Nanobody design review: a Vibrio DUF3316 domain-containing protein

Target, the DUF3316 domain-containing protein from Vibrio: MKKVTTTLLASAGLIFASTSWAALQTPPPNYTFTTKHYSKTTELYGSQQAAYDAGVVLLANLQAASPQELKAKFNVIAYDPTETNSIELKDGAEISTKVIIDEQGDTRYQGVVKVGYQYLKRDENS

Starting nanobody, numbered sequentially rather than by an antibody scheme: QVQLQESGGGTVQPGGSLKLSCSAAPESLSSGNAVGWFRQAPGQEREFVAGIWWDTGRTYYADSVKGRFTISRDNAMNAVYLQMNSVKAEDTAVYYCAALRLTGSSGGRPSIAYWGQGTQVTVSS

Backbone model:
Amino acid sequence: MKKVTTTLLASAGLIFASTSWAALQTPPPNYTFTTKHYSKTTELYGSQQAAYDAGVVLLANLQAASPQELKAKFNVIAYDPTETNSIELKDGAEISTKVIIDEQGDTRYQGVVKVGYQYLKRDENS
Amino acid sequence: QVQLQESGGGTVQPGGSLKLSCSAAPESLSSGNAVGWFRQAPGQEREFVAGIWWDTGRTYYADSVKGRFTISRDNAMNAVYLQMNSVKAEDTAVYYCAALRLTGSSGGRPSIAYWGQGTQVTVSS
Repeated sequence: MKKVTTTLLASAGLIFASTSWAALQTPPPNYTFTTKHYSKTTELYGSQQAAYDAGVVLLANLQAASPQELKAKFNVIAYDPTETNSIELKDGAEISTKVIIDEQGDTRYQGVVKVGYQYLKRDENS
Repeated sequence: QVQLQESGGGTVQPGGSLKLSCSAAPESLSSGNAVGWFRQAPGQEREFVAGIWWDTGRTYYADSVKGRFTISRDNAMNAVYLQMNSVKAEDTAVYYCAALRLTGSSGGRPSIAYWGQGTQVTVSS
């Protein structure tokens, strides 16, 4: 059965969701969506391509992480399972590289991965 | 809808070789995805091992396996393979095939779309 979401994801820009969370999702009572950003760098490499590839691997590991693993990686303070289980990455991750002069004075390259993430946070008055 | 099935796991001696297979059915993977191999050793988080991206054909490897493992695909068989050479004790883990979504959009999130059930690889003398 064609789910409205899945079969239309064939292209990089293909979007289909019966419940696009940006358009249809509201938080449960007494919770608010919280959006944050996370940035992490790779080790140093001798070429820009190696640094970029390391960034791709880092992002793949983040994409595979469970909400509990993301809680630990992002240092999210979550008090209940609803908050913890809601932790997820947002679209639009970025991978870039930067030039670093290493401790020996040689030019090196470093991958930089930036992602947004979102989770539910219980309201203060709930 | 895609379902992933791993095969080829087993016991292998250090320095040996093993080839893992991942087949996708009933639908072929789409151009917005990649197939990757992840592994999880007891008490550790799952970690990326290798991936092959549909749109570019590029392969990516974790530093710990570069030069020893090779990922490949067979579009006609709708399958992806992980050739593991010069295996080490540290390679002992459950290996999972996964279909990765390279880009999310419109309320979608970047995430693994499908996981296989896993196949055990044990490196022991």

All structures and binding outcomes here were computed, with no affinity measurements behind them.

1. G32P + I112D came out behind the starting design in the prediction. G32 in CDR1 had made no lasting contact, while I112 in CDR3 had rested against target helix residues Q63 and A64. The mutant could not be placed reliably. A carboxylate probably suited that small nonpolar patch poorly, though proline may also have strained CDR1.

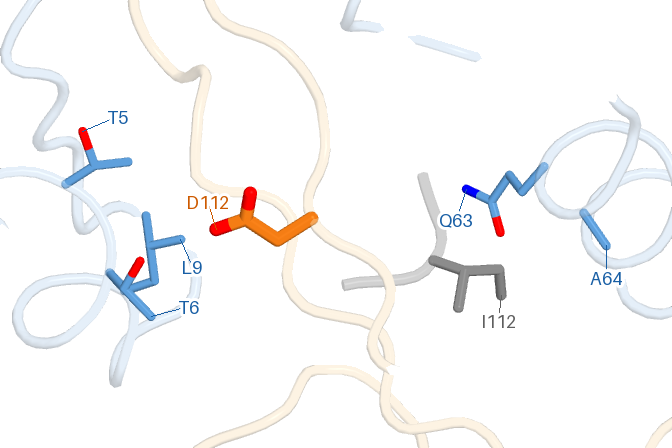
I112D overlaid on the earlier pose near target Q63 and A64, with the old side chain gray, the new one orange and target residues blue. Throughout, dashed lines are the polar contacts of just the one model drawn; the discussion ignores those that don't recur across predictions.

2. W53V + L100W + T103R + I112M scored above the starting design and became the working design. In a shifted pose, W100 in CDR3 covered target A60, which leucine had not held. V53 in CDR2 gave up tryptophan's contact with target V56, M112 lost target Q63 and A64, and CDR3 position 103 remained unengaged. The added aromatic contact was a plausible source of the gain, but was not tested alone.

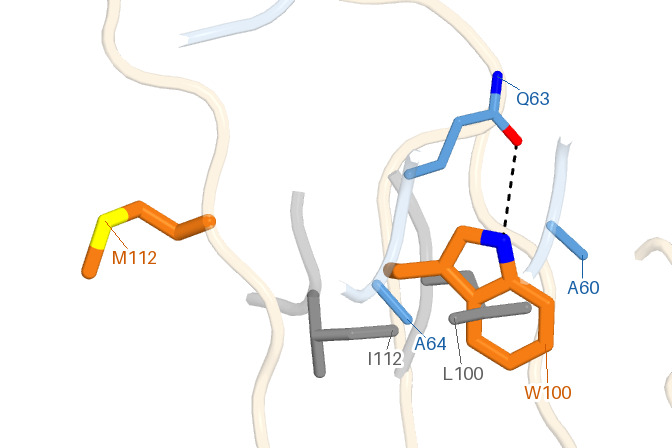
I112M and L100W near target A60, Q63 and A64, with the old binder overlaid on the new pose.

3. M112I came out far ahead in the prediction and was carried forward. The restored isoleucine settled against target Q63 and A64, where methionine had found no stable contact. A compact, branched side chain apparently fitted this helix surface better than a long, flexible one.

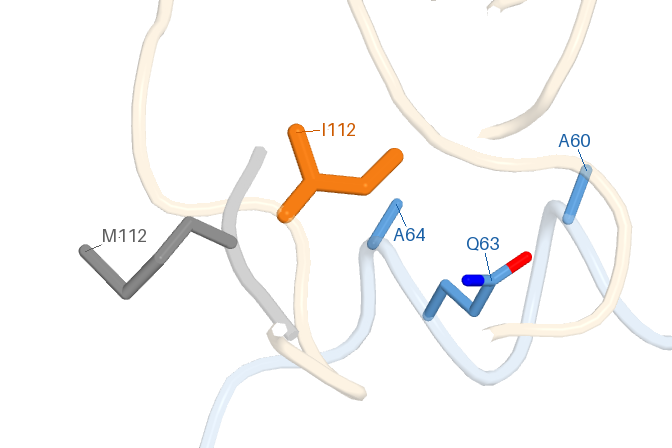
M112I beside target A60, Q63 and A64, with the old binder overlaid on the new pose.

4. I112V scored level with the working design, which kept isoleucine. Valine preserved the contacts with target Q63 and A64 and made a backbone-to-backbone hydrogen bond with Q63. Isoleucine's extra carbon therefore seemed dispensable.

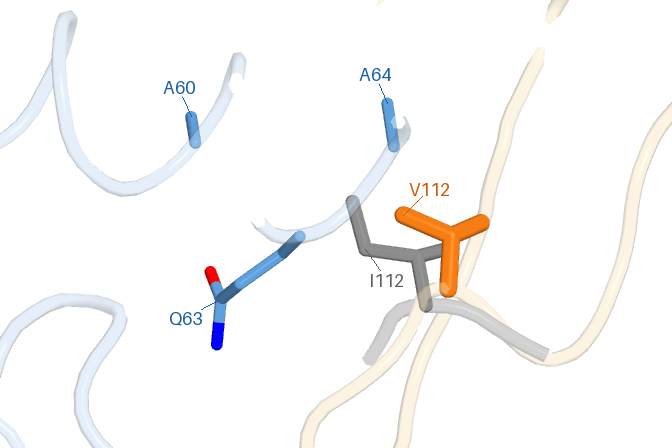
I112V beside target A60, Q63 and A64.

5. N33Y + T56S + W100F + I112P fell far below the working design, and no dependable complex was modelled. N33 in CDR1 and T56 in CDR2 had lacked regular contacts, whereas W100 and I112 had covered target A60, Q63 and A64. A smaller ring at 100 and a proline constraining the backbone at 112 may both have weakened that coverage.

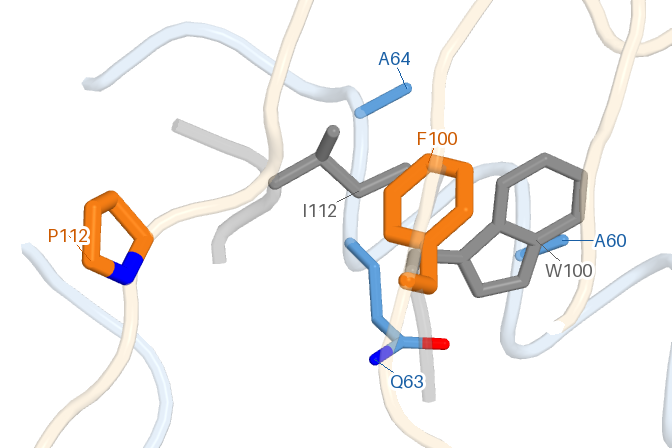
W100F and I112P overlaid on the earlier pose near target A60, Q63 and A64.

6. V53F + P110N was expected to hurt badly. In a shifted pose, F53 reached target V56, which valine had not. In CDR3, P110's backbone hydrogen bond to target Q63 gave way to a contact between N110 and target D91, and R109 leaned on target E88. The lost bond may have outweighed the new contacts, but either replacement could have moved the binder.

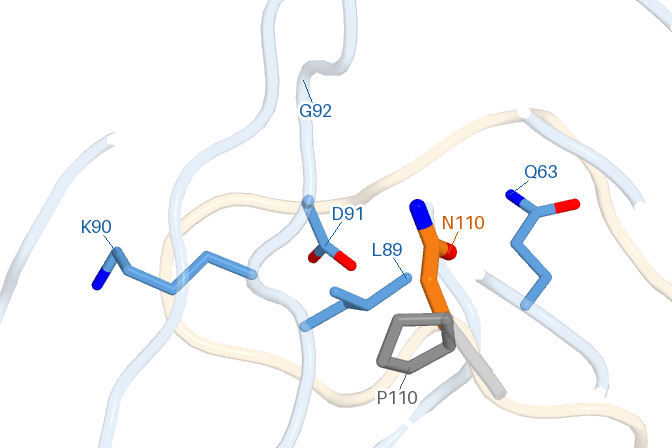
P110N near target Q63, L89, K90 and D91.

7. Y60S + I112R came out far behind in the prediction, with no trustworthy placement. Y60 in CDR2 had lain across target D53 and V56, a span too wide for serine. Arginine put a long, charged chain where I112 had met target Q63 and A64. Either change could have undermined the hold on the helix.

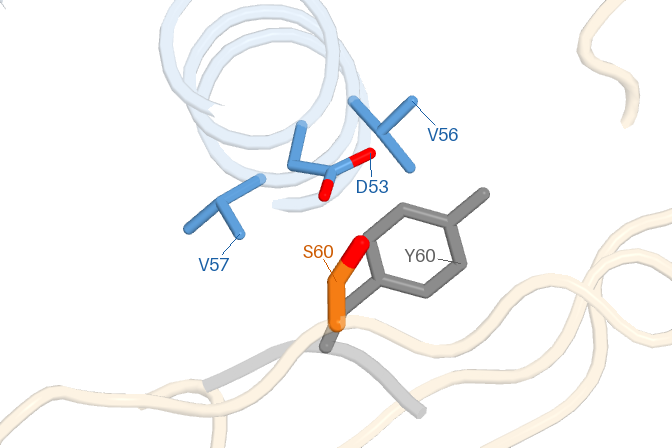
Y60S near target D53, V56 and V57.

8. P110G + I112P scored far below the working design. G110 only grazed target E88 and L89, in place of proline's backbone bond to target Q63, and P112 lost target Q63 and A64. The binder moved, and its framework E45 left target E69. Loosening the CDR3 backbone at one point while constraining it at another probably reshaped the loop.

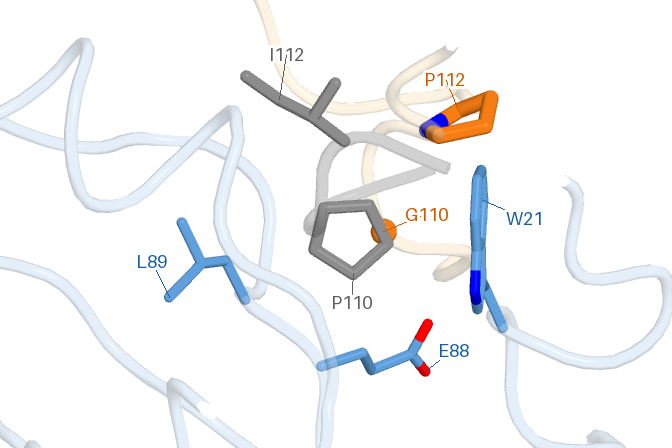
P110G and I112P with target W21, E88 and L89, the old binder overlaid on the new pose.

9. S106Y was expected to hurt. S106 in CDR3 had hydrogen-bonded through its backbone to target D91, but tyrosine merely brushed target G92 in an altered pose. The ring seemed to displace the loop without finding a useful surface of its own.

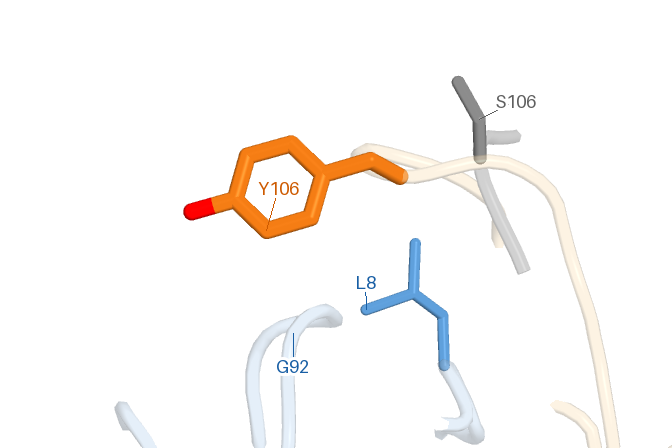
S106Y with target L8 and G92, the old binder overlaid on the new pose.

10. N33L + P110N came out ahead in the prediction and became the working design. CDR1 position 33 stayed uninvolved. N110 kept the backbone bond to target Q63, added another hydrogen bond to it, and nestled against Q63 and target loop residues L89, K90 and D91. It also bonded backbone to backbone with L89, while binder R103 gained a bond to the backbone of target A93. Asparagine offered hydrogen-bond donors that proline lacked, but its different showing in mutant 6 suggested that the accompanying replacement mattered.

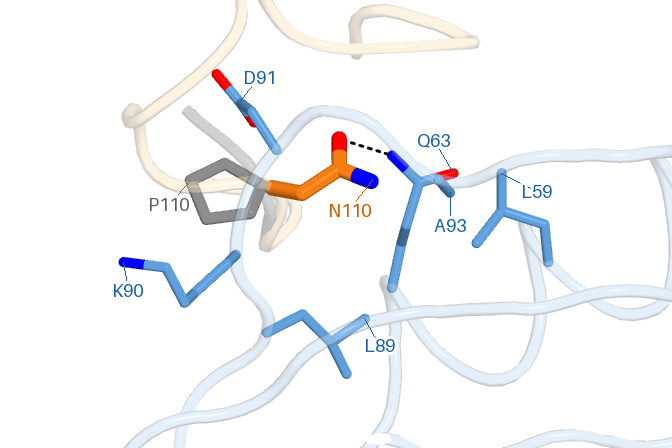
P110N among target Q63, L89, K90, D91 and A93.

11. S111W scored below the working design. Serine in CDR3 had only skimmed target Q63, E88 and L89, whereas tryptophan pressed against target Q63 and D91. The pose changed, costing hydrogen bonds from binder R101 and N110 to target Q63 and from R103 to target A93. The added bulk apparently disrupted more than it supplied.

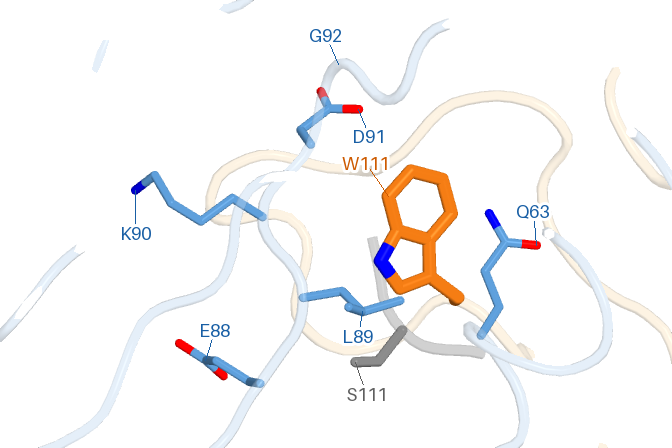
S111W near target Q63, E88, L89 and D91.

12. G104F + R109K made no clear difference in the prediction and was not kept. Glycine in CDR3 had hardly reached target D91, while F104 lay against target L59, Q63, L89, K90, A93 and V115. K109 preserved the salt bridge to target E88. N110 gained a bond to the target L89 backbone but lost a hydrogen bond and close contact with Q63, and R103 released target A93. Gains and losses may have cancelled.

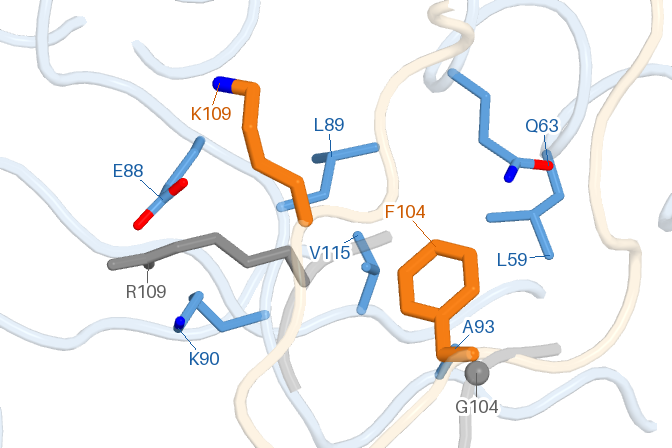
G104F and R109K with target L59, Q63, E88, L89 and V115.

13. G104L scored about the same as the working design, so glycine stayed. Leucine met target Q63, L89, K90, D91 and A93 in a shifted pose. Binder S106 gained contact with D91 and N110 a bond to the L89 backbone, but the R103 bond to A93, the R109 salt bridge to target E88 and an N110 bond to Q63 disappeared. Like phenylalanine, leucine seemed to trade polar contacts for nonpolar ones.

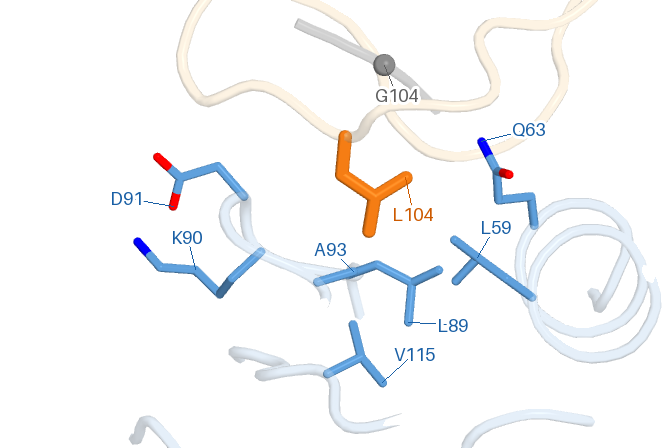
G104L among target Q63, L89, K90, D91 and A93.

14. R58F + R103G + S106G + S111R fell far behind in the prediction and could not be positioned with confidence. Phenylalanine could not replace the salt bridge from R58 in CDR2 to target D53, and glycine removed the arginine that had bonded to target A93. S106 and S111 had made only glancing contacts. The lost charge pair was one likely cause among several.

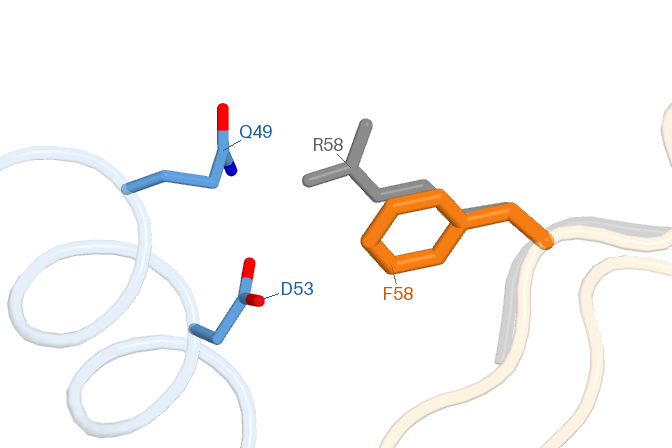
R58F overlaid on the earlier pose near target Q49 and D53.

15. Y60H + G107Q + G108L + R109H was expected to hurt severely, and its pose was uncertain. Y60 had covered target D53 and V56, and R109 had paired with target E88; histidine, smaller and mostly neutral, was probably a weak substitute for either. In CDR3, G107 had skirted target D91 and G108 had bonded to its backbone, so larger residues may have crowded that approach.

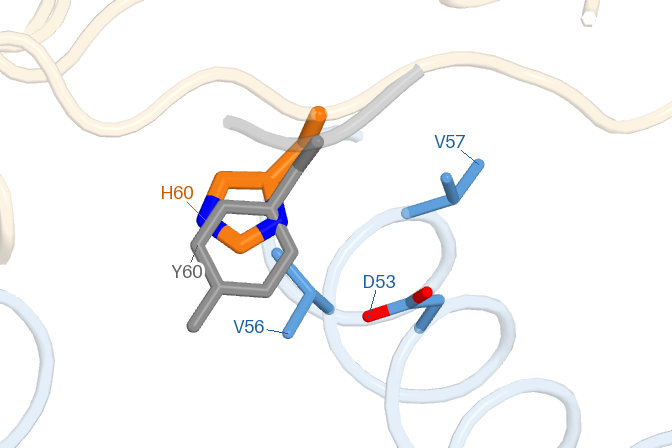
Y60H near target D53, V56 and V57.

16. R58L + G108A + R109K + N110K scored far below the working design, again without a reliable complex. Leucine removed the charge facing target D53, lysine replaced the N110 amide between target Q63 and L89, and alanine altered the glycine bonded to target D91. R109K seemed a less likely cause, having kept the bridge to target E88 in mutant 12.

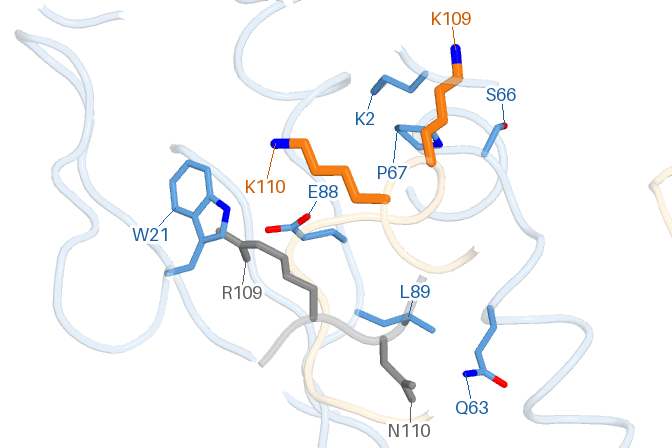
N110K and R109K overlaid on the earlier pose near target Q63, E88 and L89.

17. R58P + Y60T + L102T + G108S came out far behind in the prediction, with no credible pose. The CDR2 replacements removed both the charge and the ring that had met target D53 and V56, plausibly the main loss. In CDR3, L102 had lightly touched target V56, L59 and Q63, and G108 had bonded to target D91.

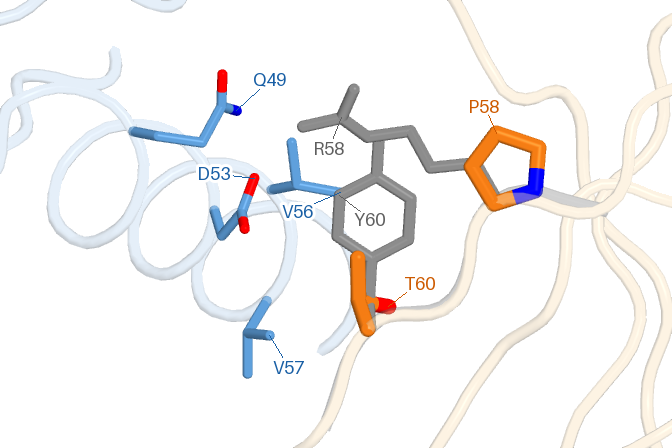
Y60T and R58P overlaid on the earlier pose near target Q49, D53, V56 and V57.

18. L29I + S105G + G108A + N110R scored on a par with the working design and was not adopted. Position 29 in CDR1 remained unengaged, G105 in CDR3 lost serine's faint contact with target D91, and A108 lost glycine's backbone bond to it. R110 kept the backbone bond to target Q63 and the contacts with target L89, K90 and D91, adding a salt bridge to D91. That bridge may have offset asparagine's other bonds and, in the shifted pose, the lost links from R103 to target A93 and R109 to target E88.

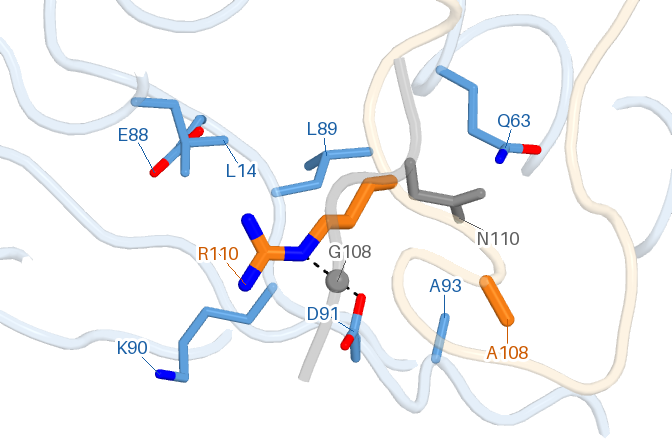
N110R and G108A near target Q63, E88, L89, K90 and D91.

The best design overall was mutant 10, which carried N33L + W53V + L100W + T103R + P110N. It was modelled with a confident interface and came out far ahead of the start in the prediction.

Final design: QVQLQESGGGTVQPGGSLKLSCSAAPESLSSGLAVGWFRQAPGQEREFVAGIVWDTGRTYYADSVKGRFTISRDNAMNAVYLQMNSVKAEDTAVYYCAAWRLRGSSGGRNSIAYWGQGTQVTVSS

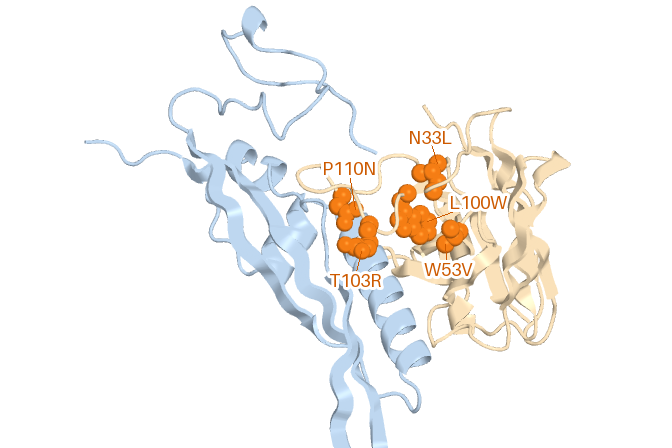
The whole final complex, with the target pale blue, the binder pale orange and side chains that differ from the start as orange spheres.

The predictions favored nonpolar coverage of the target's helix from V56 to A64. Binder W100 and framework F38, F48 and W115 supplied aromatic surface, and the clearest single lesson was a compact, branched residue at 112, isoleucine or valine. Toward the helix's start, they favored R58 and Y60 against target D53 and V56, although neither was replaced alone. Framework E45 paired with target K73, and binder D63 bonded to target Y45, both untested.

Along the target's E88 to A93 loop, the predictions favored polar contacts: a positive residue at binder 109, R103 reaching the A93 backbone, and asparagine at 110 linking Q63 to L89. Arginine at 110 and alanine at 108 were tolerated together, and larger nonpolar residues at 104 brought no net gain. The changes to avoid were bulky aromatics at 106 or 111, methionine at 112, and combinations that put charge or proline at 112 or stripped away R58 or Y60.